Reshaping a nanobody against a Variovorax PAAR protein

The target was a PAAR domain-containing protein from an unclassified Variovorax, possibly just one domain of the full protein. The site was a largely hydrophobic patch of strands and loops with a few positive charges.

Target sequence: MHDLPPAERESQLSSGGSGLPVIRVGDKTTHGGFVIEGIDDFKIDGVPVSGVGHKVVCPRCFGVHQIAEGSARTVVHGIPIATESMKTTCGALLIASQKRFCLDPSTILTSRTGQAA

Starting nanobody: QVKLEESGGGLVQAGRSLRLSCAASEHLSSAIMLGWFRQAPGKERESVAVITTRFDSISYADSVKGRFTISRDNAKKTLYLQMNSLKPEDTAVYYCAALFLEPREYISWGQGTQVTVSS

Predicted starting complex, target first:
Amino acid sequence: MHDLPPAERESQLSSGGSGLPVIRVGDKTTHGGFVIEGIDDFKIDGVPVSGVGHKVVCPRCFGVHQIAEGSARTVVHGIPIATESMKTTCGALLIASQKRFCLDPSTILTSRTGQAA
Amino acid sequence: QVKLEESGGGLVQAGRSLRLSCAASEHLSSAIMLGWFRQAPGKERESVAVITTRFDSISYADSVKGRFTISRDNAKKTLYLQMNSLKPEDTAVYYCAALFLEPREYISWGQGTQVTVSS
Repeated sequence: MHDLPPAERESQLSSGGSGLPVIRVGDKTTHGGFVIEGIDDFKIDGVPVSGVGHKVVCPRCFGVHQIAEGSARTVVHGIPIATESMKTTCGALLIASQKRFCLDPSTILTSRTGQAA
Repeated sequence: QVKLEESGGGLVQAGRSLRLSCAASEHLSSAIMLGWFRQAPGKERESVAVITTRFDSISYADSVKGRFTISRDNAKKTLYLQMNSLKPEDTAVYYCAALFLEPREYISWGQGTQVTVSS
């Protein structure tokens, strides 16, 4: 049996490749950007998990942008957790570096339109 | 209030190399992202090469991949752009930039240095 033991048991996360992989600090975007914020006390393999509103730097769109989409089902400290293929506010798609911990992609929360800083 | 100062621009023949330098008044690691940008006459400014200081992750524009290399020397507080196999379409004003998050988000830009590639 290859069930991952939870290092920090996360009842809302799954292992074994179901759903889409969870985004963490340092994960890249399709614009060549990187996630630079996450939830410091909610980690996968020692790396903070990221969600809606967390900052992303983007070389193509230059400047600081944010994760715009997250899971409706998995919310930590009020922050919907992001997965691979979810968007940033500049239109880039997130790319997960880890593949083990995933979320069901069936429900997505999007940051509200017109909430530009 | 970090200041950036570019150098190394000039006129160069196509196929040759040039190295740009960007001297910073503070440690480079105080920025979250460092980069080189360029703007050709009549065009919008575009990203050329970016390095993050937290992970040293590098991103290049497709048009320069394999020809340009960004690097940094923290001891010298200097960001570099090595430009090999230069083409006339690389002709532009090149800017270095640094993105800071503390105490507030801001971007520092250099004054720019002209690179002209003749055929």

No affinity measurements lie behind this account; every structure and binding outcome is a prediction. Numbering runs sequentially along each chain rather than following an antibody scheme, and all substitutions are in the binder.

At the start, the binder surrounded the target's Phe62 with Met33 from CDR1, Ala97 and Ile107 from CDR3, and the framework's Phe37 and Trp109. CDR2 rested on the target's Phe34 and Pro59, while CDR3 also covered its Gly63 and Val64.

The first mutant combined I32L in CDR1 with R54M in CDR2, and the pair was predicted to be beneficial for binding. Ile32 had only grazed the target's Val57, whereas leucine settled against it. Arg54 had lacked a steady partner, whereas methionine reached the target's Phe34. Either hydrophobic contact could have helped, and this became the best design so far.

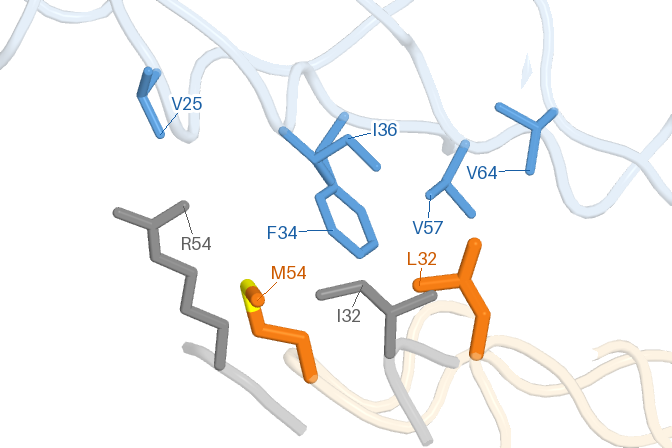
I32L and R54M near the target's Phe34 and Val57, with old side chains gray, new ones orange and target residues blue. These views use one predicted model apiece and draw its polar contacts as dashes; only those that persist from model to model count as bonds in the text.

The mutant with V50T in CDR2 and L101R in CDR3 was dropped, as its predicted binding was far worse. Thr50 kept valine's contacts and hydrogen-bonded to the backbone of the target's Pro59. Arg101 exchanged leucine's packing on the target's Lys55 and Val64 for a salt bridge with its Glu37, but brought positive charge close to that lysine. Repulsion and lost packing may have outweighed the polar gains.

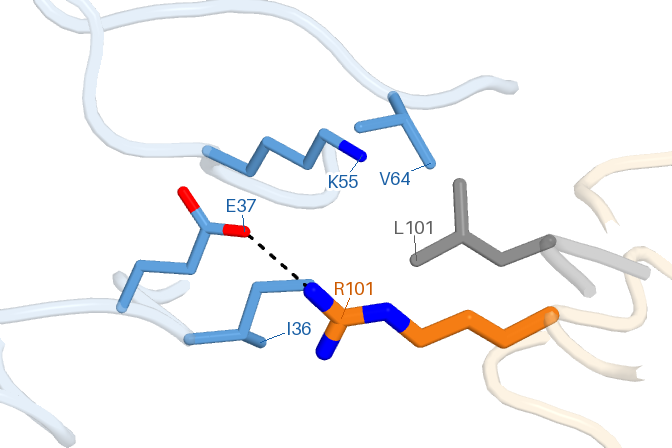
L101R with the target's Glu37, Lys55 and Val64.

T52V, F55I and S57M, all in CDR2, made a much weaker predicted binder than the best design so far. Position 52 lost the target's Val57 and Pro59, and position 55 lost its Gly26. Met57 gave up serine's hydrogen bond to the backbone of the target's Gly32 for only glancing contacts. The loop seemed to loosen at several points together.

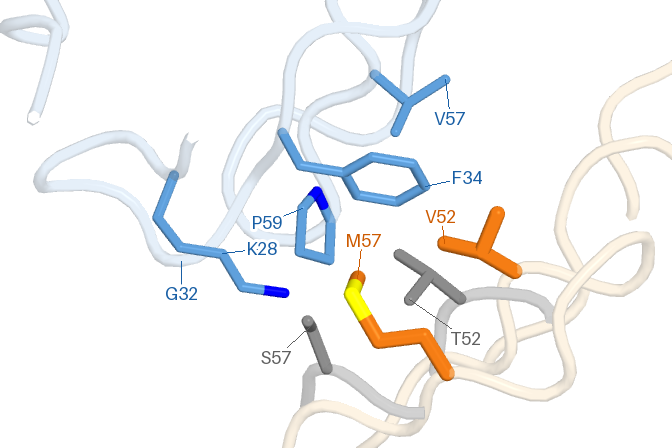
T52V and S57M with the target's Gly32, Phe34, Val57 and Pro59.

Given T52I alone, predicted binding rose. Isoleucine keeps threonine's branched shape without the hydroxyl, which probably suited the nonpolar surface of the target's Phe34 and Pro59. Although this position no longer reached the target's Val57, the binder's Met33 now packed against Pro59, and its framework Ser47 hydrogen-bonded to that proline's backbone. T52I was carried forward.

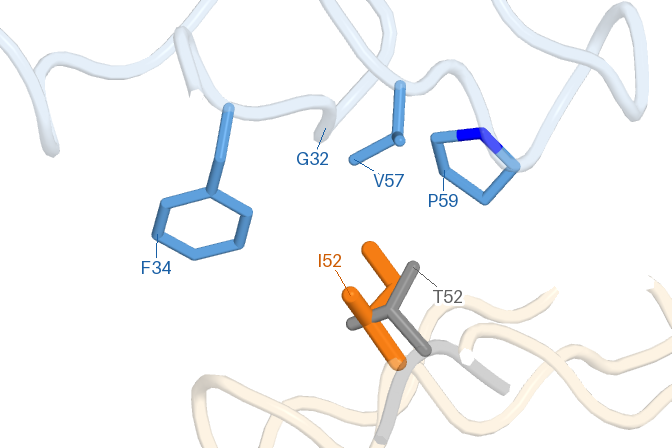
T52I among the target's Phe34, Val57 and Pro59.

G35K in CDR1, together with I52L and F55Y, was expected to make binding much weaker. Lys35 reached the backbone of the target's Pro59, while the binder's Ser47 lost its bond there. Leu52 added contact with the target's Val57, but Tyr55 lost phenylalanine's contact with the target's Ile36. The cost could not be assigned to any one substitution.

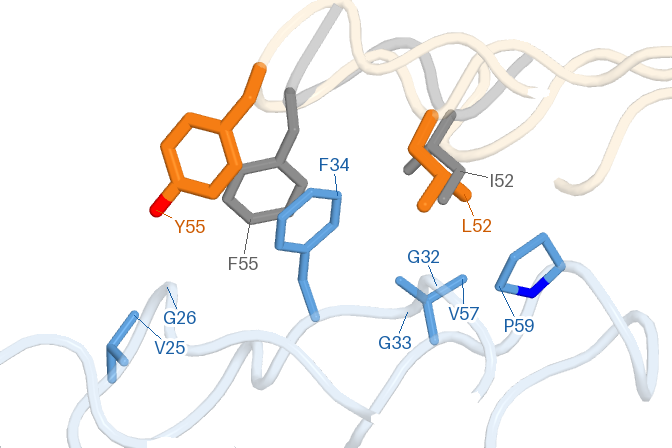
I52L and F55Y near the target's Gly26, Phe34, Val57 and Pro59.

For the mutant carrying I52L, F55I and, in CDR3, E105F, computed binding strength seemed far below the best design so far. The binder took a different pose. Ile55 left the target's Gly26, Phe34 and Ile36 for its Val25, and Leu52 lost the target's Pro59. Phe105 spread from the target's Val64 onto Glu37 and Lys55, apparently without compensating.

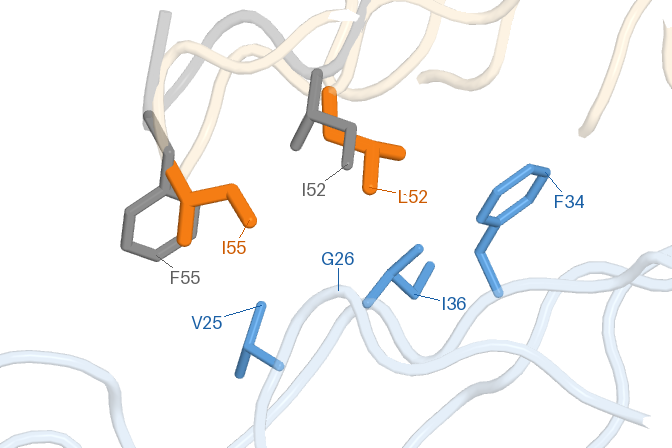
I52L and F55I near the target's Val25, Gly26, Phe34 and Ile36, with the old binder laid onto the new pose.

On its own, F55V was highly detrimental to predicted binding. The binder's phenylalanine had spanned the target's Gly26, Phe34 and Ile36, but valine reached only Phe34. Glycine leaves backbone exposed for a flat ring to lie against, and a short, branched side chain probably could not cover that surface.

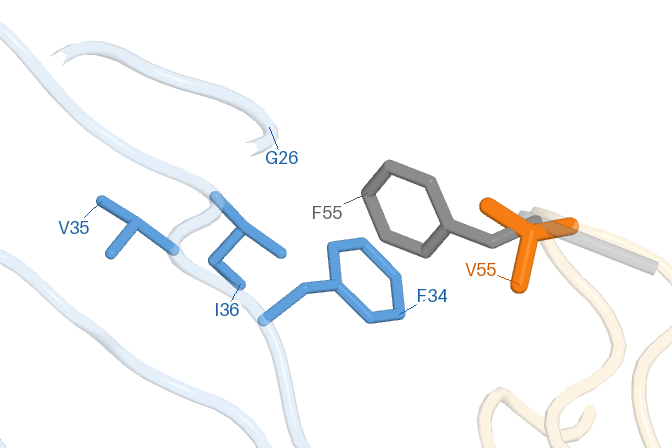
F55V with the target's Gly26, Phe34 and Ile36.

The F55L mutant was also discarded, with far poorer modelled binding. Leucine is longer than valine, yet it too kept only the target's Phe34, and the binder's Ser57 lost touch with that residue. Hydrophobicity alone seemed insufficient here without the ring's reach and shape.

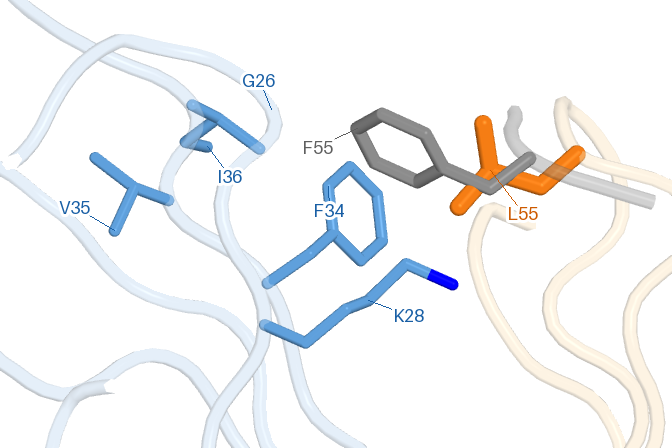
F55L with the target's Gly26, Phe34 and Ile36.

Adding L34V, S57Q and L99V to the best design so far gave a weaker predicted binder. Val34 in CDR1 still only brushed the target's Phe62, and Gln57 touched the target's Phe34 as serine had. The clearest loss was in CDR3, where the shorter Val99 kept Phe62 but no longer reached the target's Gly63 and Val64, a plausible cause.

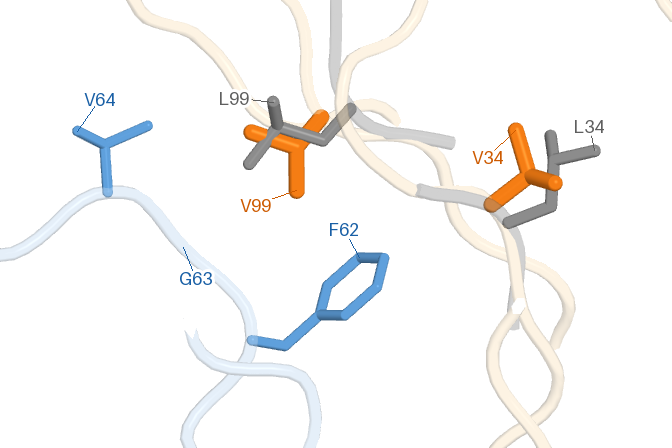
L99V and L34V near the target's Phe62, Gly63 and Val64.

With G35R, predicted binding stayed about level. Glycine had scarcely met the target's Phe62, whereas arginine lay against it and Pro59 and hydrogen-bonded to the proline's backbone. The binder's Ser47 meanwhile lost its own bond there and its contact with the target's Arg60. This looked like an even trade, and glycine was retained.

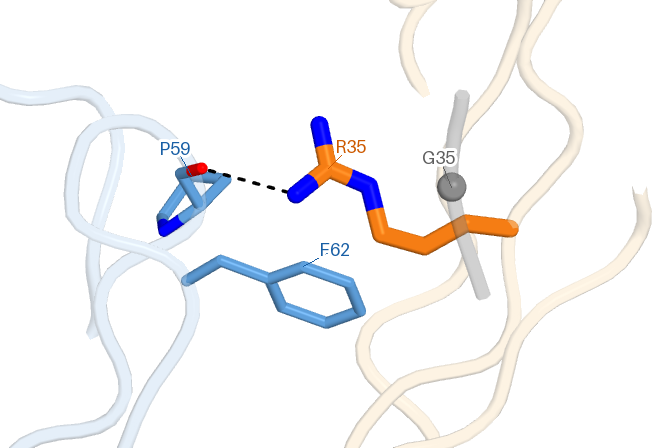
G35R beside the target's Pro59 and Phe62.

L32V, I52V and E105T together were expected to leave binding neither stronger nor weaker. Val52 preserved isoleucine's contacts with the target's Phe34 and Pro59, while Val32 and Thr105 drew back from the target's Val57 and Val64, respectively. Those two contacts therefore seemed dispensable in this combination, though the mutant was not adopted.

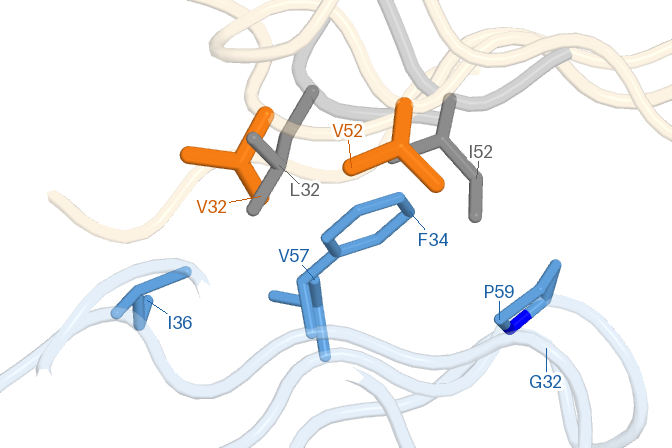
I52V and L32V near the target's Phe34, Val57 and Pro59.

Modelled binding for V50R, F55L and S57W together appeared much lower than for the best design so far. Arg50 lost valine's contact with the target's Phe62, Trp57 moved from the target's Phe34 to its Lys28, and Leu55 again missed Gly26 and Ile36 on the target. F55L had been costly alone, so the other substitutions were hard to judge.

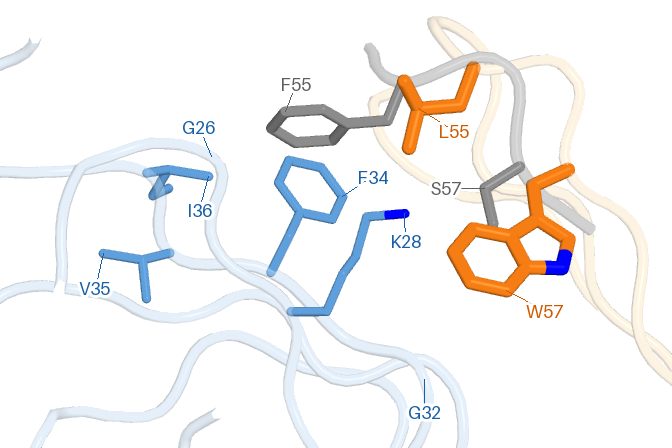
F55L and S57W with the target's Gly26, Lys28, Phe34 and Ile36.

The CDR3 pair L99W and I107L was predicted to be very detrimental. Both residues kept their predecessors' partners around the target's Phe62, but the binder's Met33 lost the target's Cys58 and Pro59. Extra bulk or altered branching may have shifted the binder, although the contacts did not clearly explain so large a fall.

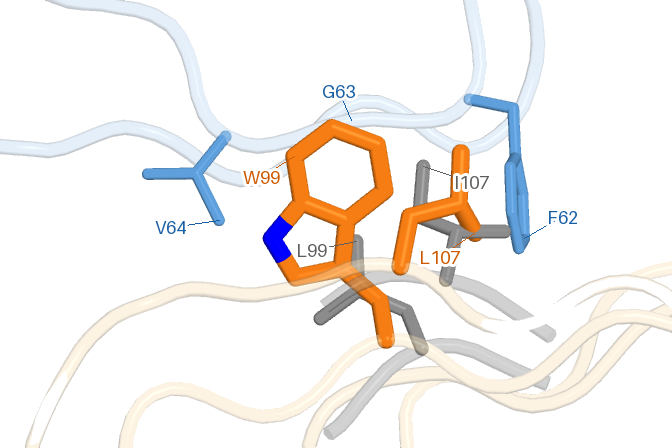
L99W and I107L with the target's Phe62, Gly63 and Val64.

The mutant combining G35Y, F55K and A98P was set aside, with much worse predicted binding. It could not be placed reliably on the target, so its contacts were unknown. Crowding by Tyr35, loss of the ring at position 55 and a proline constraining the CDR3 backbone were all possible causes.

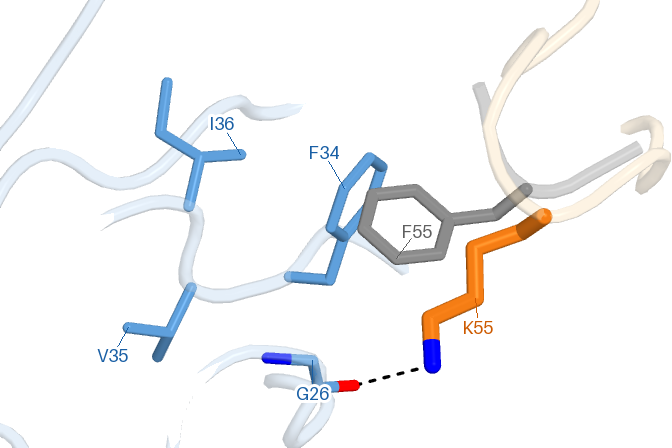
F55K with the target's Gly26, Phe34 and Ile36.

Built on the best design so far, the CDR3 mutant with A97E, L99I and I107F was by far the weaker predicted binder. Glu97 put a charge against the target's Phe62, Ile99 lost the target's Val64, and Phe107 touched its Gly63 instead of Phe62. The binder's Phe37 also let go of Phe62, suggesting that the hydrophobic pocket around that ring had been disrupted.

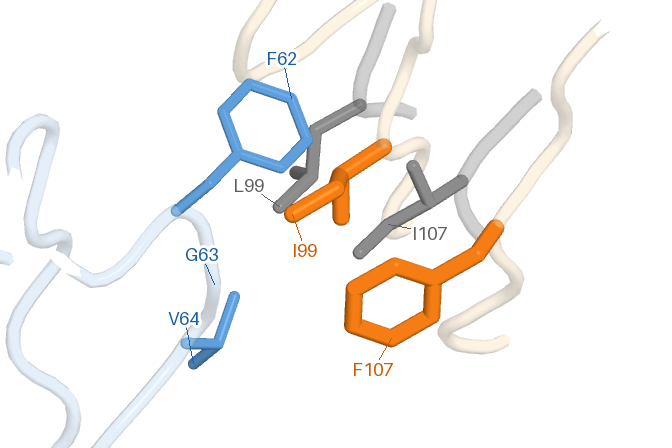
L99I and I107F with the target's Phe62, Gly63 and Val64.

Given V50K and I107F, computed binding dropped sharply. No trustworthy pose emerged. The binder's Val50 and Ile107 had both lain against the target's Phe62, so introducing a charge and a larger ring may have spoiled that nonpolar fit.

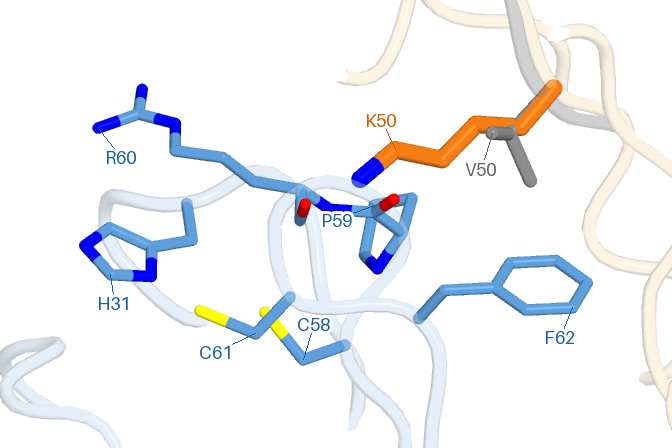
V50K near the target's Pro59, Arg60 and Phe62, with the mutant laid onto the earlier design's pose.

G35F alone was expected to weaken binding greatly. The new ring merely skimmed the target's Pro59, while the binder's Met33 lost the target's Cys58 and Phe62, and its Ser47 lost the backbone hydrogen bond. Since arginine had been tolerated here, size was probably not the whole problem. A rigid ring may have wedged the surfaces apart where a flexible chain could bend and bond.

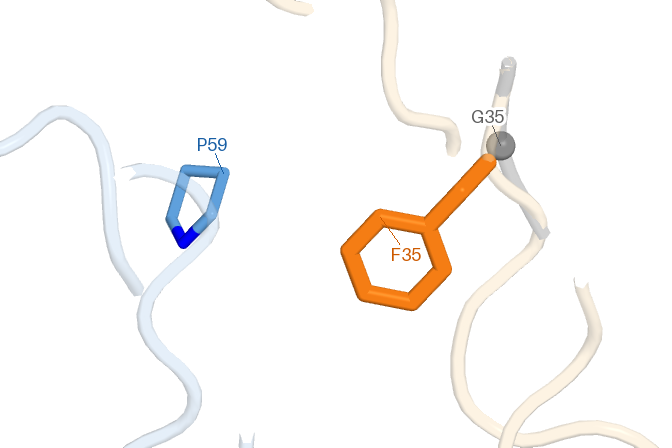
G35F beside the target's Pro59, with the old binder laid onto the new pose.

With L32V and L34M in CDR1 and T53D in CDR2, predicted binding strength seemed higher than for the best design so far. Val32 lost leucine's contact with the target's Val57, Met34 only grazed its Phe62, and position 53 remained without a steady partner. The binder's Met54 gained the target's Ile36, but the contacts offered little explanation for the improvement. All three substitutions were kept.

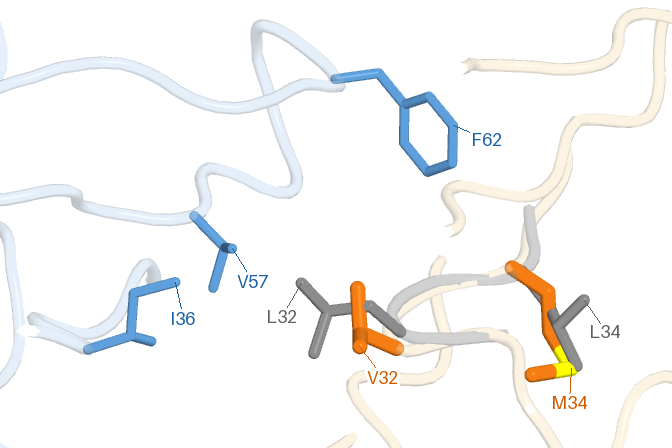
L32V and L34M near the target's Ile36, Val57 and Phe62.

Together, I52F, A98Y and L101W were strongly detrimental to modelled binding. Phe52 added the target's Gly33 and Val57, Trp101 pressed on its Ile36, Lys55 and Val64 where leucine had made little contact, and Tyr98, like alanine, hardly reached the target's Phe62. These contacts did not explain the loss, though the large rings may have strained the loops.

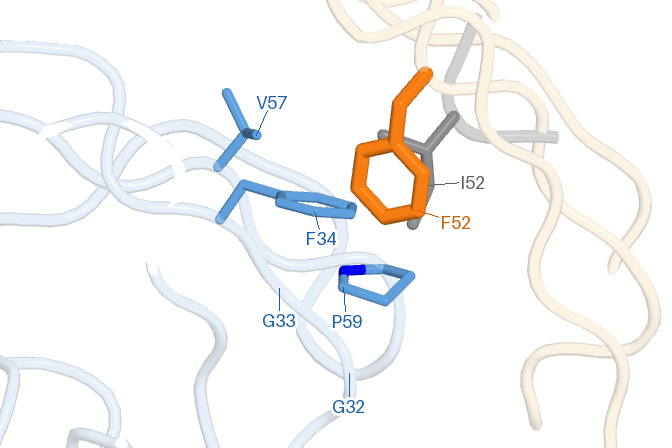
I52F among the target's Gly33, Phe34, Val57 and Pro59.

The best design overall carried I32V, L34M, T52I, T53D and R54M. It was predicted to bind far better than the starting nanobody, with a confidently modelled interface.

Final nanobody: QVKLEESGGGLVQAGRSLRLSCAASEHLSSAVMMGWFRQAPGKERESVAVIIDMFDSISYADSVKGRFTISRDNAKKTLYLQMNSLKPEDTAVYYCAALFLEPREYISWGQGTQVTVSS

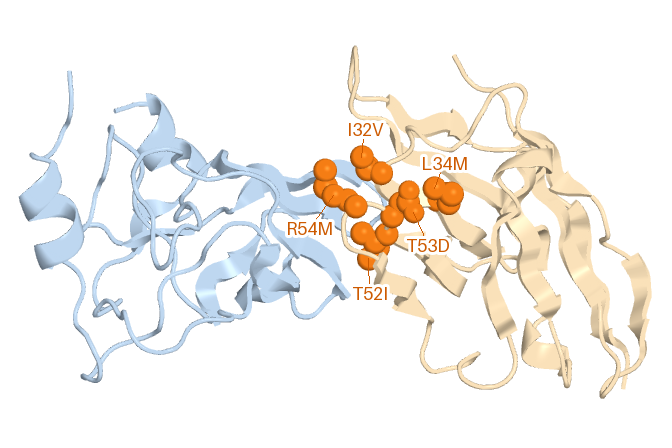
The final complex, with the target pale blue, the binder pale orange and side chains that differ from the start as orange spheres.

The predictions favored a binder that gripped two hydrophobic patches. Around the target's Phe62, they favored a nonpolar pocket made of the binder's Met33, Phe37, Val50, Ala97, Ile107 and Trp109, with Leu99 extending to the target's Gly63 and Val64. Across the target's Gly26, Phe34 and Ile36, they favored phenylalanine at binder position 55, with Met54 beside it. Between the patches, binder position 52 suited a branched hydrophobic residue, preferably isoleucine, against the target's Phe34 and Pro59. That proline's backbone also offered a hydrogen bond to the binder's Ser47.

The clearest things to avoid were an aliphatic replacement for the binder's Phe55 and phenylalanine in place of its Gly35. Charges at positions 50 and 97, arginine near the target's Lys55, and other side chains at 99 and 107 also accompanied poorer predicted binding, though only in combined mutants. Throughout, the predictions favored preserving the close fit at both patches over simply adding bulk or contacts.